A binder for this site on bacterial dihydroneopterin triphosphate pyrophosphatase faces a mixed chemical problem. The target's strands present aliphatic and aromatic side chains that are favorable to bury, while nearby glutamates and loop backbone need polar partners if they lose their water.

Target sequence: MFTLGAFAIIWDAERRVLLCHRRDFDAWNLPGGGVESGELPTEAAIREVREETGLEAVIERLVGVYGKTDNHNELVFAFTCRVIGGELHTTEESSACEYFDLAHLPPTTLPKHVERIHDALEPPAQIPVFRRQTAPSLRPPASTLR

Starting binder, a helical miniprotein of 89 residues: NPILDALAADIEQLKIDIANMKKKIAKTIDTIAENKRKKAGGKEVEEHQTMVTVLQQILVAFQAALPMLEQFLADVKQEYKEEEAEAAQ

Co-folded model of the target and the binder:
Amino acid sequence: MFTLGAFAIIWDAERRVLLCHRRDFDAWNLPGGGVESGELPTEAAIREVREETGLEAVIERLVGVYGKTDNHNELVFAFTCRVIGGELHTTEESSACEYFDLAHLPPTTLPKHVERIHDALEPPAQIPVFRRQTAPSLRPPASTLR
Amino acid sequence: NPILDALAADIEQLKIDIANMKKKIAKTIDTIAENKRKKAGGKEVEEHQTMVTVLQQILVAFQAALPMLEQFLADVKQEYKEEEAEAAQ
């Protein structure tokens, strides 16, 4: 099945990045998920931030568009977002949501998401990053993850 | 071949979803432009202007993706055709 994904990169004032700990396996990832029918990738990113973290956010810029070598049927959009409201809390989808210093990201952070975070550190440009990601997935073989 | 039929249906549905997203992008851009003409400045207008830039970049990405989807389906069909021919030997 071919799918679209959308993920949000959110910084705090100390330039720490927001990550969410998954409930289904031991991993940290950017807030995000699948783009639903009738939904734009920008709308999906905002919805997933609200659902996973309780925060209200707006899109700041498109960081990149990514293909994955371990799944030819997925195209992922990563955005930087700015928080405009809400309060950070856990949800049914995430057991924890925390801001991390870039030098001390959890070792179980999904490697592809680390790459997207590093891409977001580059100065804003008129042309977003376009790349195929080769970093391993930590997802279990019989994955039901989105 | 039921597997190929299911894959083709999934790809066709994704192409439909992309076409609808492109239409929604165009309509959203038109709405933002109309609101900007009715209002000078403001925080909401600035947020919508940023959205226009991002939506235009997404539109470009979708235009590049459509021929790749068609080629992907063609490649999978060819692989199944070759596998059937080899199994018949």

Every structure and binding outcome here came from computation rather than experiment. Each design was made from the best one so far, called the parent. Residues belong to the binder unless marked as the target's.

At the start, Leu14, Met21, Lys24 and Ile25 of helix 1 lay along target Phe2, Leu4 and Leu40. On helix 2, Val54, Ile58 and Phe62 covered a patch that included target Pro41, Ile59, Phe77 and Phe79.

The first design carried Thr31Asp/Met51Gln. Relative to the starting binder, its predicted affinity was raised. Met51 on helix 2 had rested against target Thr42 and Ile59, whereas glutamine found no lasting partner, and position 31 had none before or after. The contacts did not explain the gain, but both mutations were carried forward.

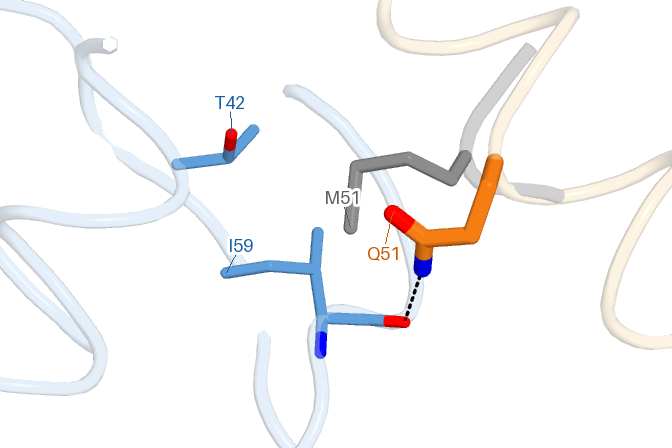
Met51Gln beside target Thr42 and Ile59, with the old side chain in gray, the new one in orange and target residues in blue. Only one of the repeated predictions is pictured each time, with dashes for its possible hydrogen bonds; the text goes by what most predictions agree on, which may be fewer bonds.

The Asp10Arg/Gln57Met/Leu69Phe mutations greatly reduced predicted affinity. In the parent, Asp10 and Leu69 met target Met1 and Phe2, respectively, and Gln57 lay against target Leu62 and Pro128. The design could not be placed reliably and was dropped. Larger side chains may have crowded the target's N-terminus, although no single mutation could be blamed.

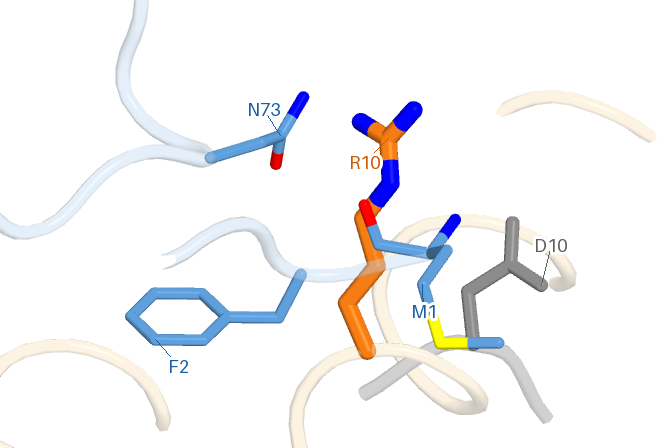
Asp10Arg with target Met1, Phe2 and Asn73.

Lys24Leu/Thr50Tyr came with a large predicted loss of affinity, and the parent stayed. Lys24 had lain across target Leu40, hydrogen-bonded to the backbone of target Gly38 and formed a salt bridge with target Glu43. Thr50 only grazed target Ile59 and Glu60. No dependable complex emerged, plausibly because leucine could supply neither polar interaction, though the bulky tyrosine may also have interfered.

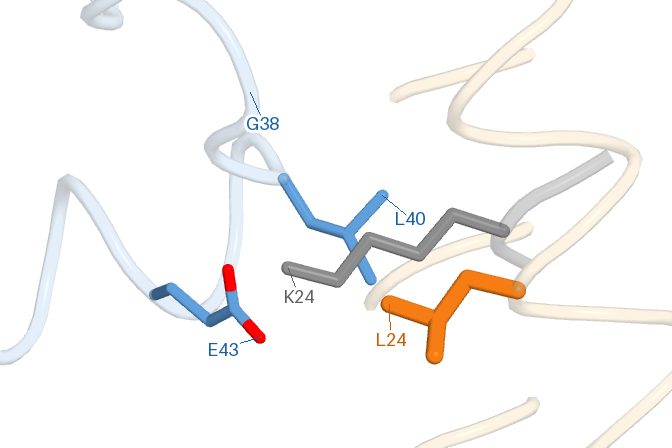
Lys24Leu laid onto the parent's pose, with target Gly38, Leu40 and Glu43.

Against the parent, Ala19Lys/Ile58Val/Phe72Asn was predicted to make a better binder. Val58 kept the isoleucine's contacts with target Phe77 and Phe79 and also reached target Pro41. Asn72 gave up the phenylalanine's contacts with target Phe2 and Asn73, and position 19 stayed out of the interface. Elsewhere, Asp10 gained a hydrogen bond to the backbone of target Phe2, while Leu14 and Met21 lost some packing. The helices may have settled more comfortably, but the mutations' separate effects were unresolved. All three entered the new parent.

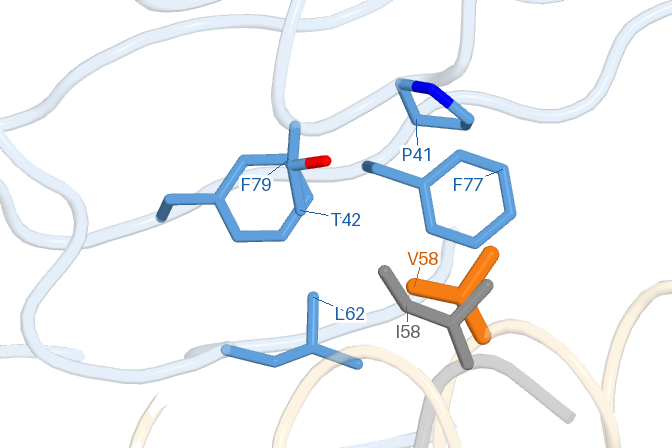
Ile58Val among target Pro41, Thr42, Leu62, Phe77 and Phe79.

Carrying Gln57Lys/Ala61Glu, the binder was expected to attach far less firmly. On helix 2, Gln57 had touched target Pro128, and Ala61 had sat against target Val65 and Phe77. The design had no trustworthy bound arrangement and was discarded. One likely cost was stripping water from a glutamate to press it onto a nonpolar surface.

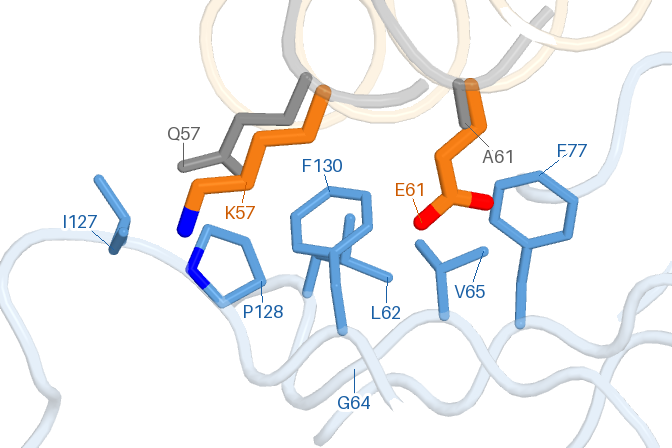
Gln57Lys/Ala61Glu laid onto the parent's pose, with target Leu62, Val65, Phe77 and Pro128.

Lys24Tyr/Gln57Ile, compared with the parent, produced much looser predicted binding. Tyrosine could not reproduce the salt bridge from Lys24 to target Glu43, and isoleucine replaced the flexible glutamine beside target Pro128 with a stiffer, branched side chain. With no reliable complex to inspect, either remained a possible cause. The parent was retained.

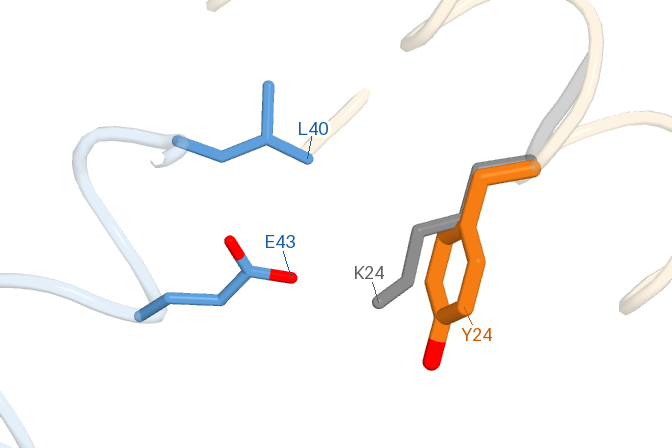
Lys24Tyr laid onto the parent's pose, with target Leu40 and Glu43.

Next came Asp10Phe/Lys24Asn/Glu47Asp. Predicted affinity was sharply lowered, and the design, which found no convincing placement, was set aside. Phenylalanine lacked the carboxylate with which Asp10 could bond to the backbone of target Phe2, and asparagine lacked the charge that paired with target Glu43. The shorter Asp47 might also have missed target Arg82, the salt bridge partner of Glu47.

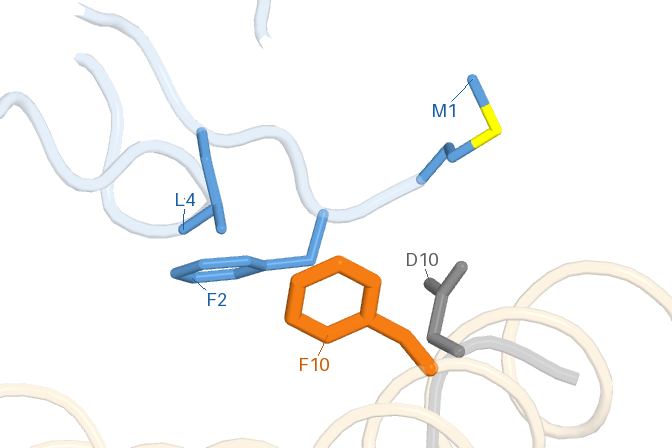
Asp10Phe with target Met1, Phe2 and Leu4.

The Asp5Glu/Gly41Glu mutations greatly enhanced predicted affinity. Neither helix 1 position held a steady contact before or after, yet the binder shifted. Asp17 took over from Asp10 in hydrogen-bonding to the backbone of target Phe2, and both Gln13 and Asp17 came against target Met1. Replacing glycine may have steadied the helix, but direct contacts did not explain the move. This design became the parent.

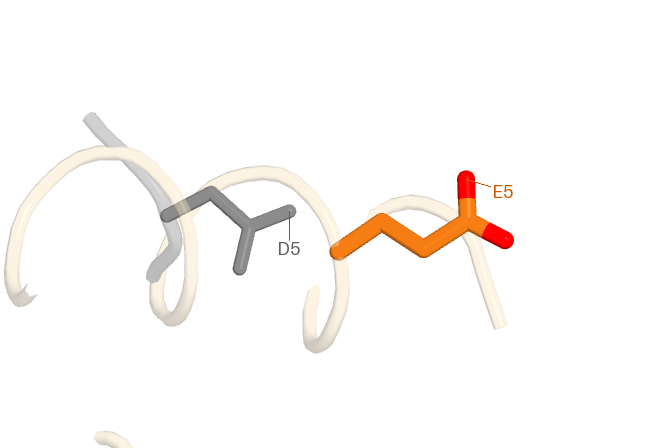
Asp5Glu with the old binder laid onto the new pose and no target residue near enough to draw.

Val58Ile/Phe62Ala brought a large computed drop in affinity and was not kept. The Phe62 ring had spanned target Leu4, Pro41 and Phe77, whereas alanine merely brushed target Leu75 and Phe77. Ile58 lacked the valine's contact with target Pro41, and as the binder moved, Asp17 lost its hydrogen bond. Since earlier parents had accommodated Ile58, the missing ring was the likelier cause.

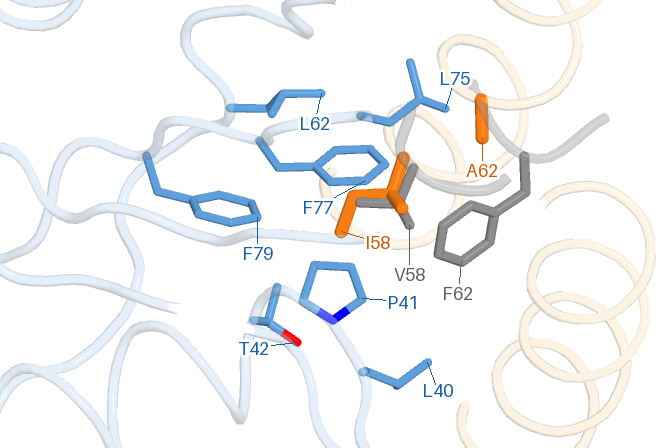
Val58Ile/Phe62Ala with target Pro41, Leu75, Phe77 and Phe79.

Against the parent, His48Tyr/Val58Ile/Ala64Gln was predicted to leave binding about unchanged, so the parent stayed. Positions 48 and 64 made no stable contact in either form, and Ile58 covered target Pro41, Phe77 and Phe79 as valine had. This apparent tolerance for isoleucine pointed further toward Phe62Ala as the source of the previous loss.

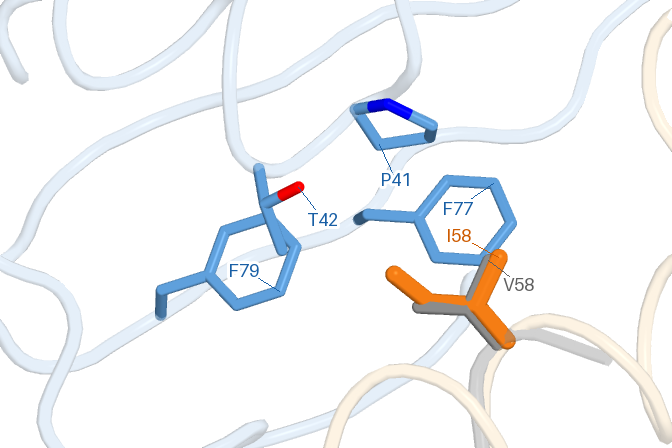
Val58Ile with target Pro41, Thr42, Phe77 and Phe79.

With Asp17Gln/Asp31Glu/Ala65Gly, the binder was expected to attach less firmly. Gln17 preserved the hydrogen bond to target Phe2, but it and Gln13 no longer touched target Met1. Glu31 remained near the like charge of target Glu43, and Gly65 lost a faint contact with target Leu75 while possibly loosening helix 2. A new hydrogen bond from Lys27 to the backbone of target Gly38 apparently did not compensate, and the design was dropped.

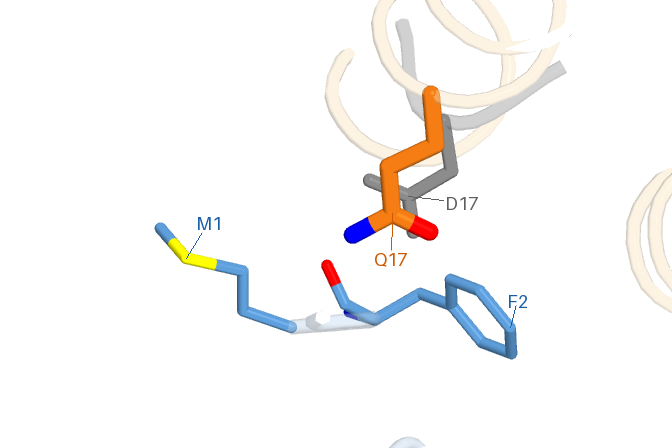
Asp17Gln with target Met1 and Phe2.

Asp17Phe/Ala61Arg/Phe62Val gave much looser modelled binding than the parent and went no further. In a shifted complex, Phe17 lay on target Leu4, Pro41 and Phe77, the patch formerly covered by Phe62, while Val62 reached only target Phe77. Arg61 extended toward target Leu62, Val65 and Val129. The new packing seemed a poor exchange for the original ring placement and the hydrogen bond of Asp17.

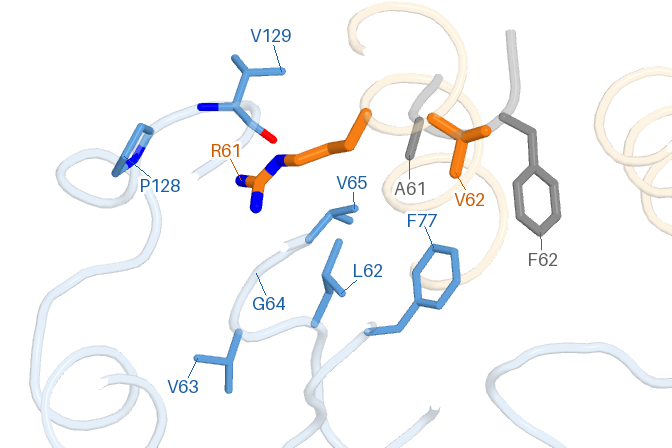
Ala61Arg/Phe62Val with target Leu62, Val65, Phe77 and Val129.

Another design introduced Lys27Arg/Leu55Arg/Phe62Tyr. Its predicted affinity fell far below that of the parent, which was retained. Lys27 had run along target Gly38, Glu39 and Leu40 and paired with target Glu43, and Leu55 had skimmed target Leu40 and Thr42. After the binder shifted, neither arginine held a contact, and Tyr62 touched only target Pro41. A hydroxyl may have been unwelcome on this nonpolar patch, although the arginines could also have driven the change.

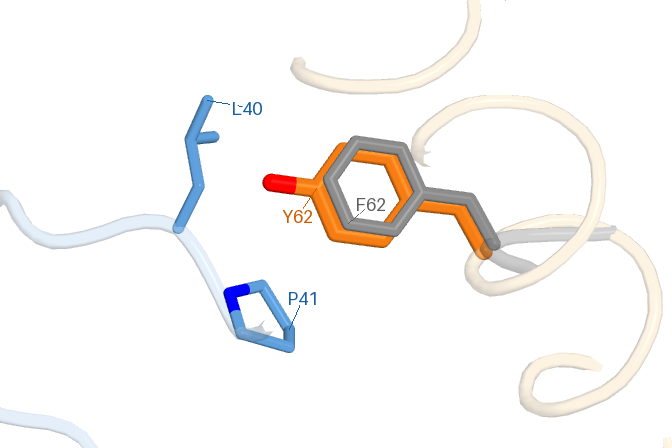
Phe62Tyr with target Leu40 and Pro41, the old binder laid onto the new pose.

The Gln13Asp/Thr28Leu mutations strongly reduced predicted affinity and were rejected. Gln13 had leaned on target Met1, and Thr28 had lightly touched target Leu40, but neither replacement engaged the target. The binder moved, and the hydrogen bond to target Phe2 passed from Asp17 back to Asp10. That pairing recalled the previous parent, suggesting that the alignment of helix 1 mattered.

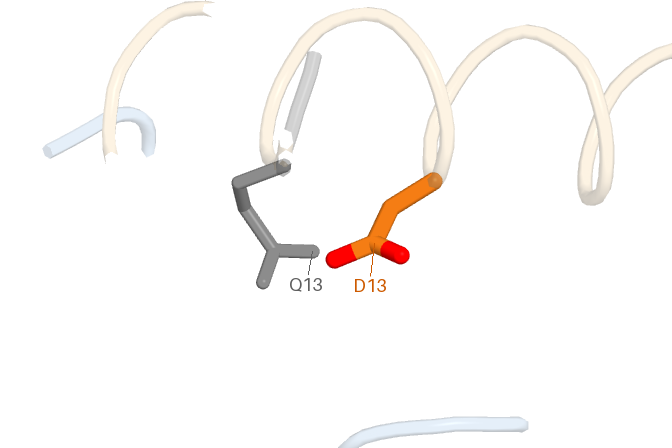
Gln13Asp with the old binder laid onto the new pose and no target residue within drawing distance.

Val54Leu/Val58Phe registered a steep predicted loss of affinity, leaving the parent in place. Val54 had fitted against target Ile59, Arg61 and Phe79, and Val58, one turn along, against target Pro41, Phe77 and Phe79. No credible complex was obtained. Both replacements were hydrophobic, so their added bulk was the probable difficulty at this closely fitted surface.

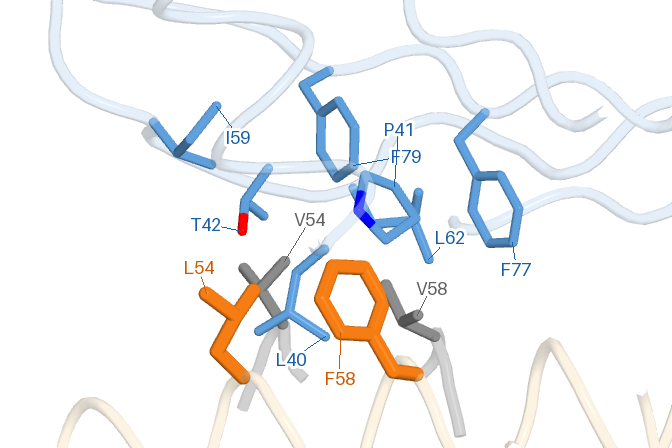
Val54Leu/Val58Phe with target Pro41, Ile59, Phe77 and Phe79.

Against the parent, Asp17Tyr/Lys27Tyr was predicted to make a far poorer binder, and it was not adopted. Tyr17 still touched target Met1 and Phe2 but lacked the backbone hydrogen bond. Tyr27 only grazed target Gly38 and Leu40 and made no salt bridge with target Glu43. Aromatic surface apparently could not replace this pair of polar interactions.

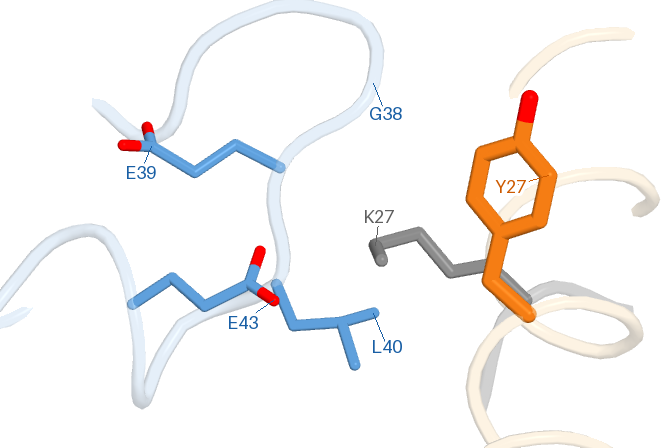
Lys27Tyr with target Gly38, Glu39, Leu40 and Glu43.

The best design overall combined Asp5Glu/Ala19Lys/Thr31Asp/Gly41Glu/Met51Gln/Ile58Val/Phe72Asn. It was predicted to bind far better than the start, with a confidently modelled interface, although most of these mutations made no steady contact with the target.

Final sequence: NPILEALAADIEQLKIDIKNMKKKIAKTIDDIAENKRKKAEGKEVEEHQTQVTVLQQVLVAFQAALPMLEQNLADVKQEYKEEEAEAAQ

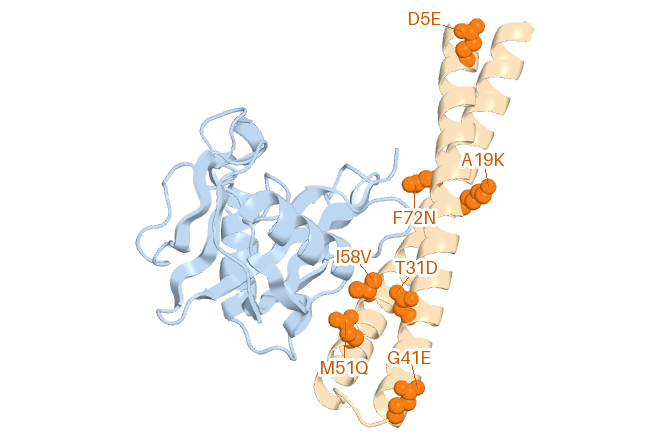
The final complex, with the target in pale blue, the binder in pale orange and side chains that differ from the start as orange spheres.

For this target, the predictions favored a closely fitted nonpolar face on helix 2: valine at 54, valine or isoleucine at 58, alanine at 61 and phenylalanine at 62, together covering target Leu4, Pro41, Ile59, Val65, Phe77 and Phe79. On helix 1 they favored polar partners for the target's loops. Gln13 and Asp17 met the target's N-terminus, where Met21 and Leu69 of the two helices added packing on target Phe2. Lys24 ended up bonded to the backbone of target Glu36 and Glu39, and Lys27 paired with target Glu43. The changes to avoid, all inferred from combined mutations, were enlarging 54 and 58 together, placing a charge at 61, replacing Phe62, and trading Asp17 or either lysine for side chains unable to keep their polar interactions.